Reshaping a minibinder against a DUF3892 protein from Henriciella

An exposed leucine near the start of a helix marks this site on the target, a DUF3892 domain-containing protein from Henriciella. A methionine lies one turn along, and charged and polar side chains surround the pair. The structures and binding effects described here all came from computational prediction, and none was measured at the bench.

The target sequence, which may be one domain of the protein: MMKARQVKWVERNETDPHRRISRLGGDDFTHTVLEAIMNVHHGECRYWMIYQGAPVWIVLDTRPGAAYLRTEFDAGEPDMLLSLPGETKAR

The starting design, a minibinder of 92 residues: SSYNKSFGKLEEELMKKDDPESKKFANELVNVAWKIKIKNGKIIISPEDKKEVKKFWKKMKKLFDDKDYSDEAKEYAKQLKKLFKKVVKQNQ

Computed backbone of the complex, before any changes:
Amino acid sequence: MMKARQVKWVERNETDPHRRISRLGGDDFTHTVLEAIMNVHHGECRYWMIYQGAPVWIVLDTRPGAAYLRTEFDAGEPDMLLSLPGETKAR
Amino acid sequence: SSYNKSFGKLEEELMKKDDPESKKFANELVNVAWKIKIKNGKIIISPEDKKEVKKFWKKMKKLFDDKDYSDEAKEYAKQLKKLFKKVVKQNQ
Repeated sequence: MMKARQVKWVERNETDPHRRISRLGGDDFTHTVLEAIMNVHHGECRYWMIYQGAPVWIVLDTRPGAAYLRTEFDAGEPDMLLSLPGETKAR
Repeated sequence: SSYNKSFGKLEEELMKKDDPESKKFANELVNVAWKIKIKNGKIIISPEDKKEVKKFWKKMKKLFDDKDYSDEAKEYAKQLKKLFKKVVKQNQ
């Protein structure tokens, strides 16, 4: 059974327009975005977050030149993920 | 998975190096990583993508010969070499 992990914070990457998130984490984990992408890609882990009081799944998507993570309801940019606080503020 | 962690950690080490070649290579690492899928212990990759992994692996060897990366970066690269060897040598 694939482990499901709640993402509570993201670290933003301002220098990579293909991956605007560099890290993500929750209460008991920190993953680089590439590790998280590979975890989802290989079916080893699922991620979810709370958006406006409701749980949403985080899914893998592609665009020219990159794979990236977004929520199931995002339309191409990970806007819901980017709404999460940074690690220091989420503590 | 140890490979997933090694991809992420190697990318971070490459980005820490303050030079354009290492940063460009980090972006290429991300592109190669996503092309490799492991399902039920088997590597699934198109022949075209396999060629790209092979090119990438050659570039990685040359880059690490030419530049002085940390022992940590070398260890992550060593772990990924094991995966790349399997990808290149696997008959489909």

The leucine and methionine are target Leu34 and Met38. At the start, the binder covered them with Asn4, Phe7 and Glu11 of its first helix and Val30 and Ala33 of its second. On one side, binder Glu11 and Glu12 paired with target Arg19 and Arg23. On the other, binder Trp34 and the loop and strand after it met target His41 and His42. Each mutant was made from the best design so far, called the baseline, and compared with it.

The first mutant changed binder Glu12 to Tyr. The glutamate had formed a salt bridge with target Arg23 and rested against Thr32. The substitution was computed to be unfavorable, and the starting design stayed. The mutant could not be placed on the target with confidence, so the lost charge pair is only a possible explanation.

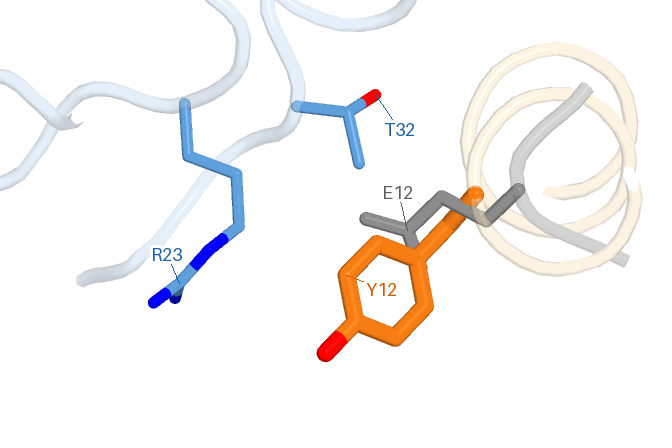
Binder Glu12 to Tyr, with the old side chain in gray, the new one in orange, and target Arg23 and Thr32 in blue. These views use one predicted model apiece and draw its polar contacts as dashes; the text goes by what most predictions agree on, which may be fewer bonds.

The next mutant combined binder Lys5 to Arg, Glu11 to Trp and Asn27 to Gln. In the first helix, Lys5 had lain against target Glu35, and Glu11 had touched target Leu34 while pairing with Arg19. Asn27, in the second helix, had only grazed target Asp16 and Arg19. This mutant came out ahead in the prediction and became the baseline. Arg5 made a salt bridge with target Glu35, and Trp11 spread over target Ser22, Val33 and Leu34. Gln27 reached target His18 and hydrogen-bonded to Arg19 and the backbone of Gly65. Burying nonpolar surface under the indole may have outweighed the lost salt bridge, but the credit cannot be divided among the substitutions.

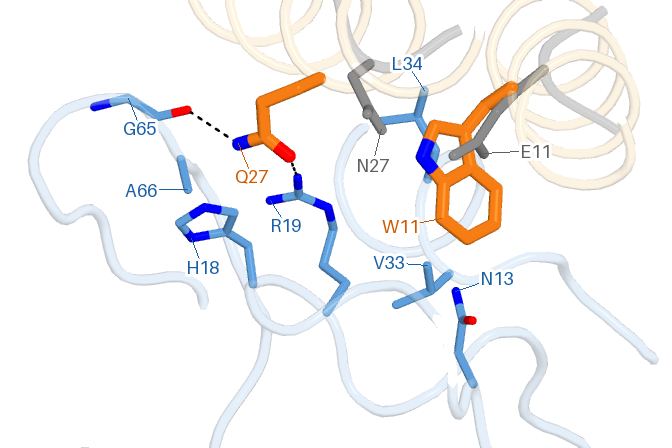
Binder Glu11 to Trp and Asn27 to Gln, with target residues including His18, Arg19, Val33, Leu34 and Gly65.

Binder Ala33 to Trp enlarged a second-helix residue that touched target Met38. The mutant scored below the baseline. The tryptophan still met Met38, as binder Trp34 now did, but binder Trp11 lost target Ser22 and Val33, and Gln27 lost its hydrogen bond to target Arg19. The added bulk probably shifted the binder at the expense of contacts elsewhere.

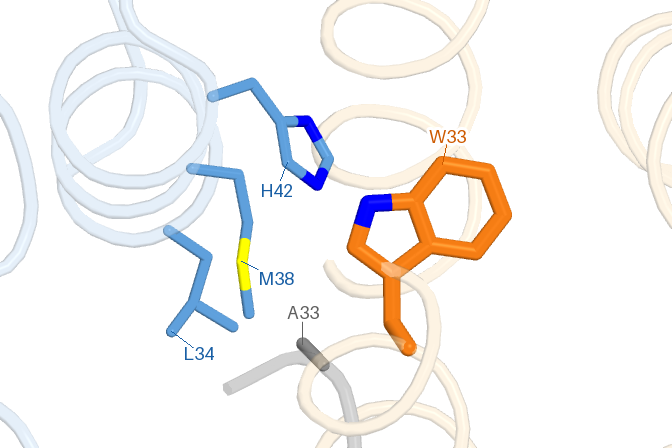
Binder Ala33 to Trp beside target Leu34, Met38 and His42.

Binder Glu12 to Tyr was then paired with Val30 to Phe. The glutamate had engaged target Arg23 and Thr32, and the valine had touched target Arg19 and Leu34. The pair scored far above the baseline, and both substitutions were carried forward. Tyr12 lay across target Glu11, Ser22, Arg23 and Thr32 and hydrogen-bonded to that glutamate. Phe30 kept the valine's partners and extended to target Ile37 and Ala67, while binder Trp11 gained target Thr32. The phenyl ring plausibly filled hydrophobic space that valine could not reach. Since Tyr12 alone had been unfavorable in the starting design, its value may depend on Phe30 or on the substitutions adopted earlier.

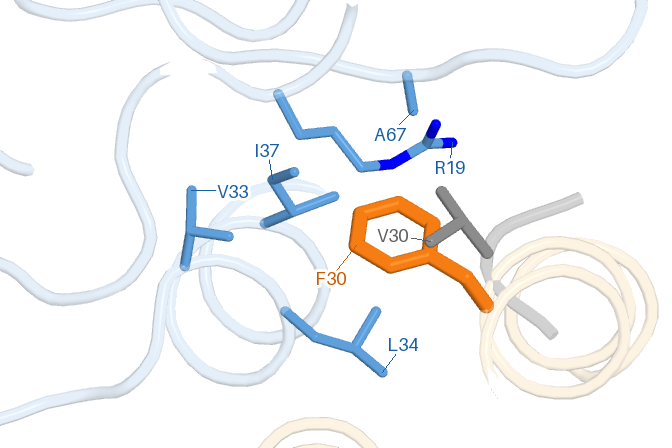
Binder Val30 to Phe among target Arg19, Val33, Leu34, Ile37 and Ala67.

Another mutant carried binder Phe7 to Arg, Phe30 to Tyr and Ile36 to Leu. Phe7 had covered target Leu34 and Met38, and Phe30 had sat among target Arg19, Leu34, Ile37 and Ala67. In the loop, the backbone of Ile36 had hydrogen-bonded to target His42. The combination came out far behind in the prediction, with no reliable bound arrangement. Bringing a charge and a hydroxyl onto the hydrophobic patch is a likely cause, since polar groups are costly to bury without partners.

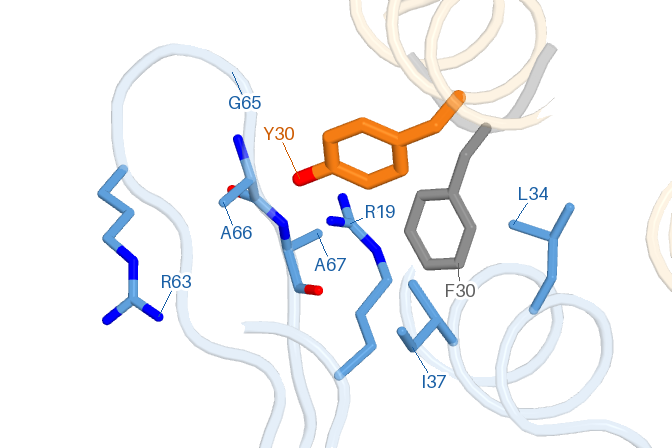
Binder Phe30 to Tyr, laid onto the earlier design's pose, with target residues including Arg19, Leu34, Ile37 and Ala67.

Binder Phe7 to Met, Gly8 to Lys and Gln27 to Glu were tried together. Next to Phe7 and its contacts with target Leu34 and Met38, Gly8 had brushed target Thr32, Leu34 and Glu35. Gln27 had hydrogen-bonded to target Arg19. The set was computed to be strongly unfavorable, and its placement was uncertain. A lysine may not fit where glycine let the helices approach closely, although that substitution was not tested alone.

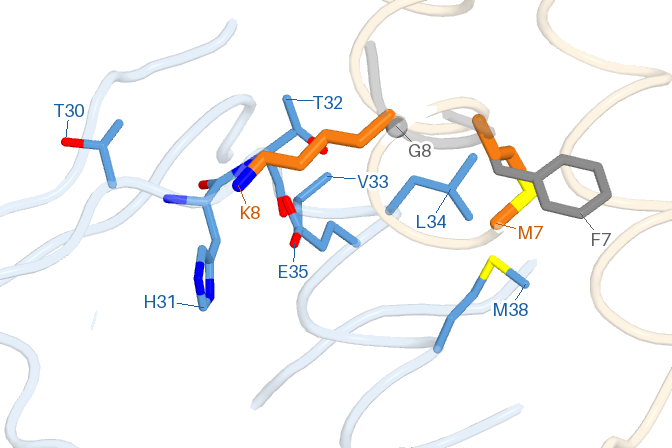
Binder Gly8 to Lys and Phe7 to Met, laid onto the earlier design's pose, near target Thr32, Leu34, Glu35 and Met38.

Binder Phe7 to Ile changed only the side chain over target Leu34 and Met38. It scored far below the baseline. The isoleucine held no lasting contact with the target, and although the backbone of binder Gly8 gained a hydrogen bond to target Thr32, Phe30 lost target Arg19 and Ile37. A short, beta-branched side chain apparently could not reach the patch from here, so being hydrophobic was not enough.

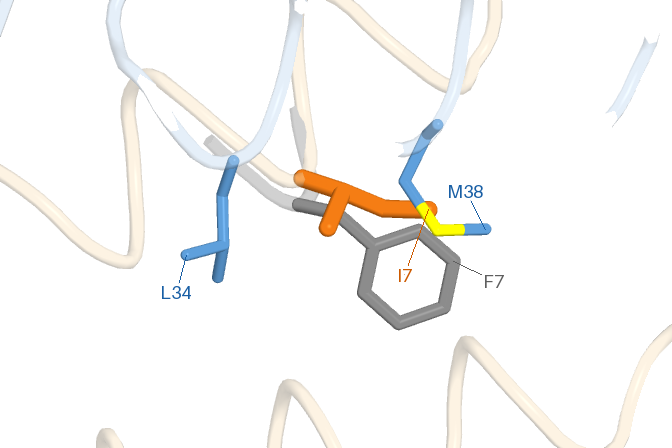
Binder Phe7 to Ile with target Leu34 and Met38.

Binder Asn31 to Asp came with Gln79 to Asp. Asn31, in the second helix, had made glancing contact with target Arg19 and Gly65, while Gln79, in the fourth, had no regular partner on the target. The prediction put this mutant far behind. Neither aspartate engaged the target consistently, and binder Tyr12 lost target Ser22. These small changes do not explain so large a drop.

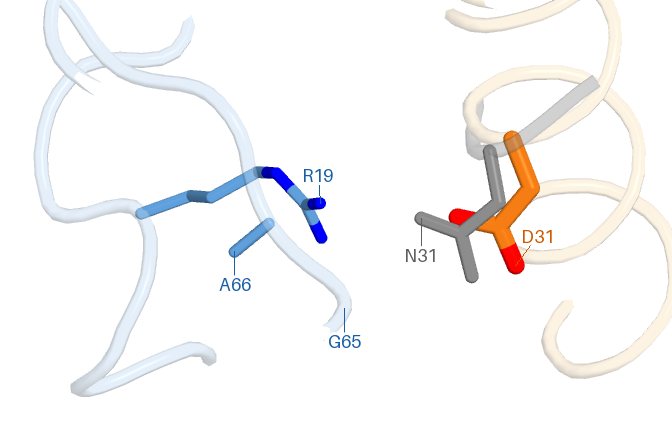
Binder Asn31 to Asp near target Arg19, Gly65 and Ala66.

Binder Asn31 to Asp was also made alone, again replacing the light touch on target Arg19 and Gly65. It scored below the baseline, though by less than the double mutant. The aspartate only skimmed Gly65 and formed no salt bridge with Arg19. An unpaired charge at the rim may be costly, and the comparison suggests that Asp79 had added a penalty, perhaps through the binder's own fold.

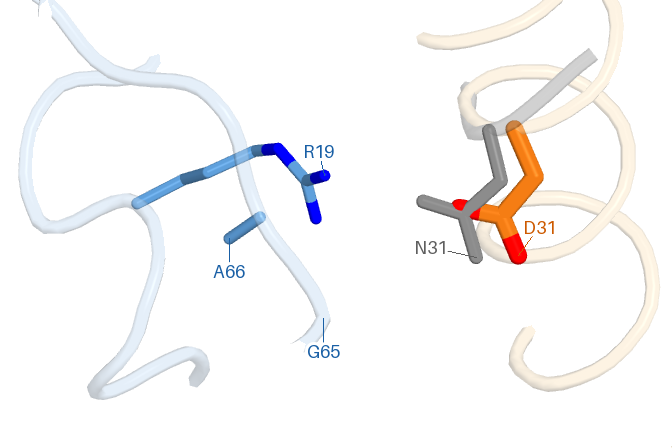
Binder Asn31 to Asp as a single substitution, with target Arg19, Gly65 and Ala66.

The next substitutions were binder Asn4 to Gln, Arg5 to Ala and Phe30 to Ile. Asn4 had touched target Met38 and hydrogen-bonded to Asn39, His42 and Glu44. Arg5 had paired with target Glu35, and Phe30 had occupied the space by target Leu34 and Ile37. Together they were computed to be highly unfavorable, and no dependable complex emerged. A lengthened amide, a deleted salt bridge and a missing ring could each have contributed.

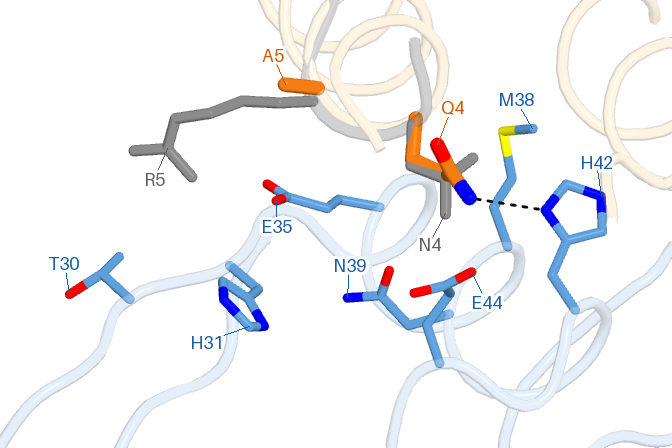
Binder Asn4 to Gln and Arg5 to Ala, with target residues including Glu35, Met38, Asn39, His42 and Glu44.

Binder Phe30 to Trp enlarged the ring that lay against target Arg19, Leu34, Ile37 and Ala67. This mutant came out behind in the prediction. The indole kept Arg19, Leu34 and Ile37 but traded Ala67 for Val33, and binder Trp11 lost target Thr32. The space seems better matched to a phenyl ring, with the larger indole perhaps nudging Trp11 aside.

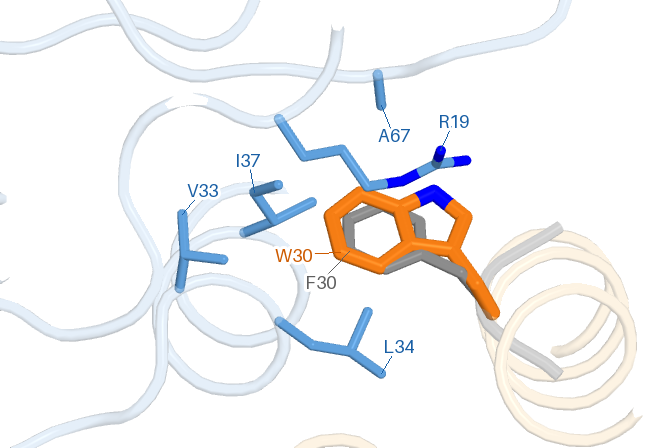
Binder Phe30 to Trp among target Arg19, Val33, Leu34, Ile37 and Ala67.

Binder Tyr12 to Ala replaced the side chain that hydrogen-bonded to target Glu11 and covered Ser22, Arg23 and Thr32. It scored far below the baseline. Alanine kept just a faint contact with Thr32, while binder Phe7 lost target Met38 and Trp11 lost target Thr32. In this background, the tyrosine appeared both to supply contacts and to hold the first helix in position.

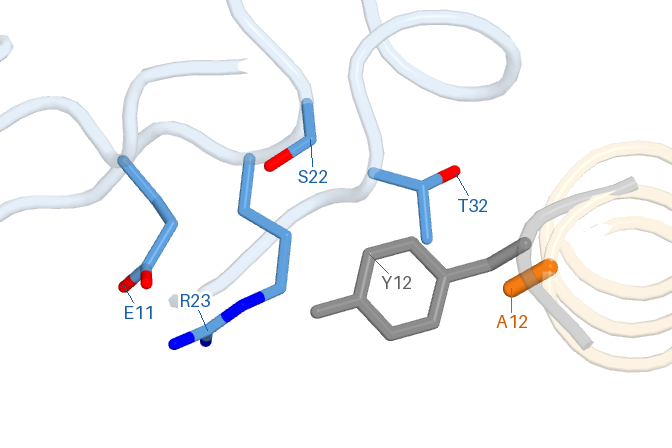
Binder Tyr12 to Ala facing target Glu11, Ser22, Arg23 and Thr32.

Binder Phe7 to Tyr, Phe30 to Val and Ile36 to Val altered both phenyl rings around target Leu34, along with the loop residue bonded to target His42. The result was far behind in the prediction. Tyr7 still covered target Leu34 and Met38, and Val36 kept the backbone hydrogen bond, but Val30 reached only target Arg19 and Leu34. New contacts elsewhere, including binder Tyr3 with target Met38, did not compensate. The retreat from target Ile37 and Ala67 is the most visible candidate for the loss, though it was not isolated.

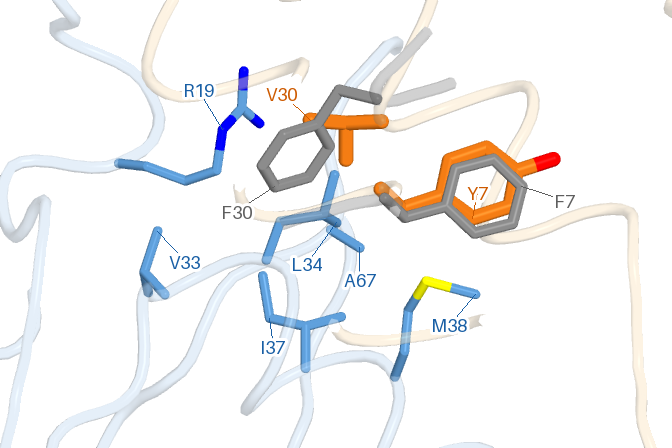
Binder Phe30 to Val and Phe7 to Tyr, with target residues including Leu34, Ile37, Met38 and Ala67.

A further mutant joined binder Gly8 to Lys's charged relative at that position, Gly8 to Arg, with Lys16 to Pro and Phe30 to Trp. Gly8 had lain just within reach of target Thr32, Leu34 and Glu35, Lys16 had grazed target Glu11, and Phe30 had met the patch around target Ile37. It scored far below the baseline and could not be positioned reliably. Trp30 was already unfavorable alone. In addition, arginine may have crowded the interface, and proline, which lacks a backbone amide hydrogen, may have disrupted the first helix.

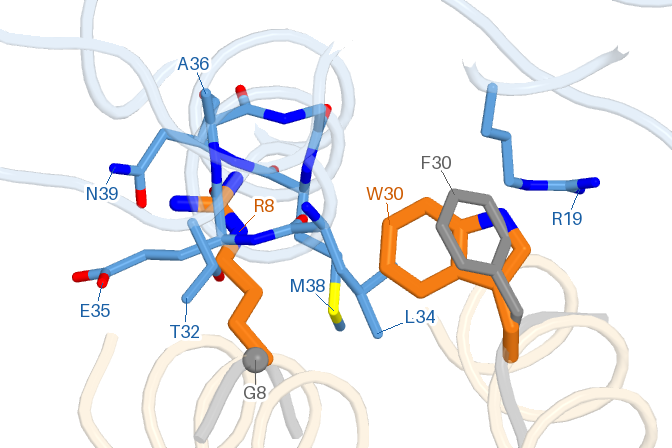
Binder Phe30 to Trp and Gly8 to Arg, laid onto the earlier design's pose, near target Arg19, Thr32, Leu34, Glu35 and Ile37.

Binder Asn4 to Ala, Phe30 to Met and Asn31 to Gln followed. The old residues had supplied, in turn, hydrogen bonds to target Asn39, His42 and Glu44, a ring against target Leu34 and Ile37, and slight contact with target Arg19 and Gly65. This set was computed to be very unfavorable. With no trustworthy structure the cause is uncertain, but alanine cannot make the asparagine's side-chain hydrogen bonds, and methionine may fill the ring's space less well.

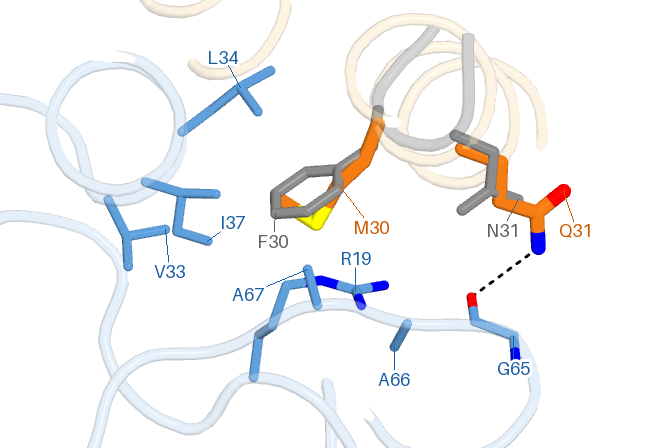
Binder Phe30 to Met and Asn31 to Gln, with target residues including Arg19, Leu34, Ile37 and Gly65.

Binder Lys16 to Asp, Gln27 to Leu and Ile38 to Phe all lay around the rim. Lys16 had lightly touched target Glu11, Gln27 had hydrogen-bonded to target Arg19, and Ile38, in the first strand, had brushed target His42. The mutant came out far behind in the prediction. Phe38 settled against His42, but Asp16 and Leu27 found no stable partners. Despite some gains elsewhere, binder Trp11 lost target Ser22, Thr32 and Val33, which suggests a shift that gave up central packing.

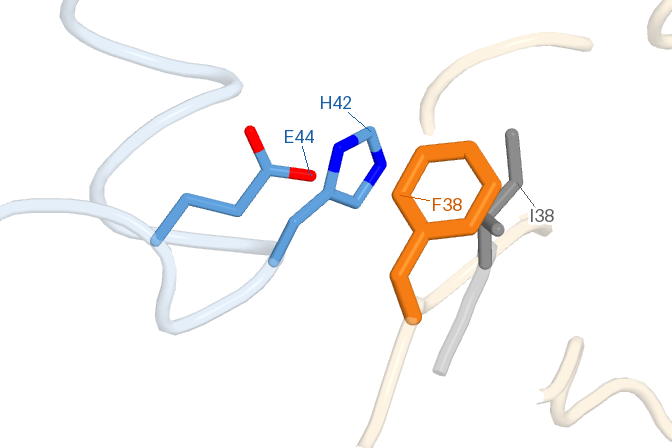
Binder Ile38 to Phe beside target His42 and Glu44.

Binder Met60 to Asn changed a third-helix residue that had no sustained contact with the target. It scored above the baseline and was kept. The asparagine did not engage the target either, and binder Ala33 lost its contact with target Met38. The contacts do not account for the gain, which may reflect an adjustment within the binder.

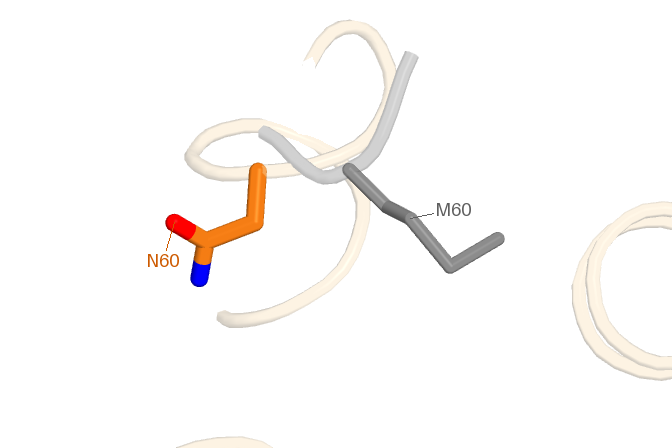
Binder Met60 to Asn, with no target residue close enough to be drawn.

On that baseline came binder Tyr12 to Phe, Lys37 to Arg and Ile38 to Leu. Tyr12 had by now hydrogen-bonded to both target Glu11 and Arg23 while touching Thr32. In the strand, Lys37 had rested on target His42, and Ile38 had grazed target Glu44. The combination was computed to be unfavorable. Phe12 stayed against target Arg23 and Thr32 but lost Glu11 and the hydrogen bonds. Arg37 added a hydrogen bond to the backbone of target His42, and Leu38 remained marginal. The missing hydroxyl is a plausible cause, though the strand substitutions may share in it.

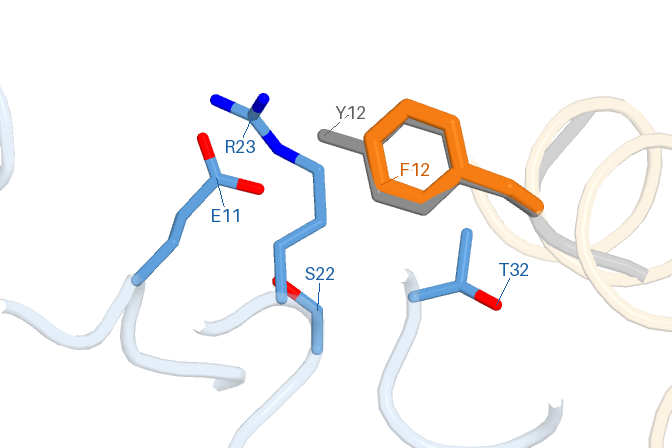
Binder Tyr12 to Phe facing target Glu11, Ser22, Arg23 and Thr32.

Binder Phe7 to Met replaced a ring that, in this baseline, touched target Met38. The mutant scored about level with the baseline and was not adopted. Methionine contacted both target Leu34 and Met38, so its long, flexible chain probably reached where isoleucine had not. This also hints that Lys8 or Glu27 drove the loss in the earlier mutant containing Met7.

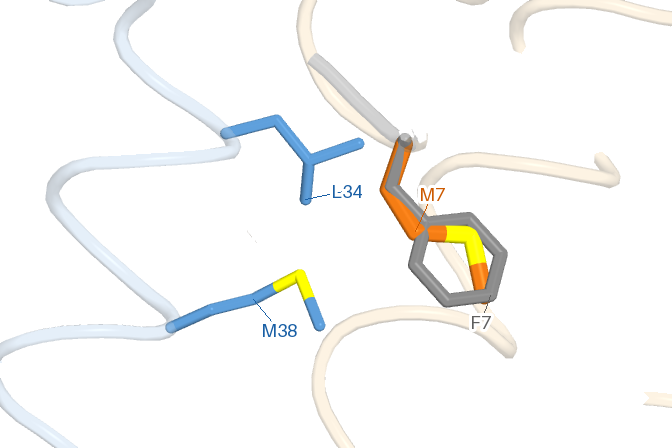
Binder Phe7 to Met with target Leu34 and Met38.

The best design overall carried binder Lys5 to Arg, Glu11 to Trp, Glu12 to Tyr, Asn27 to Gln, Val30 to Phe and Met60 to Asn. It scored far above the starting design, and its interface was predicted with confidence.

The final sequence: SSYNRSFGKLWYELMKKDDPESKKFAQELFNVAWKIKIKNGKIIISPEDKKEVKKFWKKNKKLFDDKDYSDEAKEYAKQLKKLFKKVVKQNQ

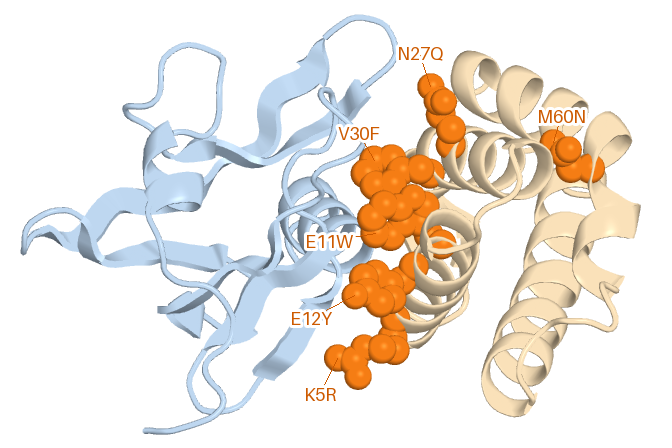
The whole final complex, with the target in pale blue, the binder in pale orange and the side chains that differ from the start as orange spheres.

Against this target, the predictions favored covering the hydrophobic patch with side chains of matched size. In the best design, binder Trp11 lay over target Ser22, Thr32, Val33 and Leu34, and binder Phe30 met target Arg19, Val33, Leu34 and Ile37, although each arrived with other substitutions. Binder position 7 suited phenylalanine or methionine, both long enough to reach target Met38. At position 12, once the neighboring aromatics were present, the predictions favored tyrosine, which combined ring packing with hydrogen bonds to target Glu11 and Arg23.

Around that center, the favored design kept the short amide of binder Asn4 bonded to target Asn39 and Glu44, and the positive charge of Arg5 paired with target Glu35. Binder Trp34 lay against target Ile37, His41, Thr62 and Ala67, and the backbones of Trp34 and Ile36 bonded to target His42. None of these positions was varied alone, so their individual worth is less certain. Asparagine was favored over methionine at binder position 60, for no reason visible at the interface.

The clearest things to avoid in the binder, each computed to be unfavorable alone, were isoleucine at position 7, alanine at 12, tryptophan at 30 or 33, and aspartate at 31. Long charged side chains at 7 or 8 and proline in the first helix were disfavored only in combinations. A new contact at the rim was not predicted to pay when the central aromatic residues lost theirs.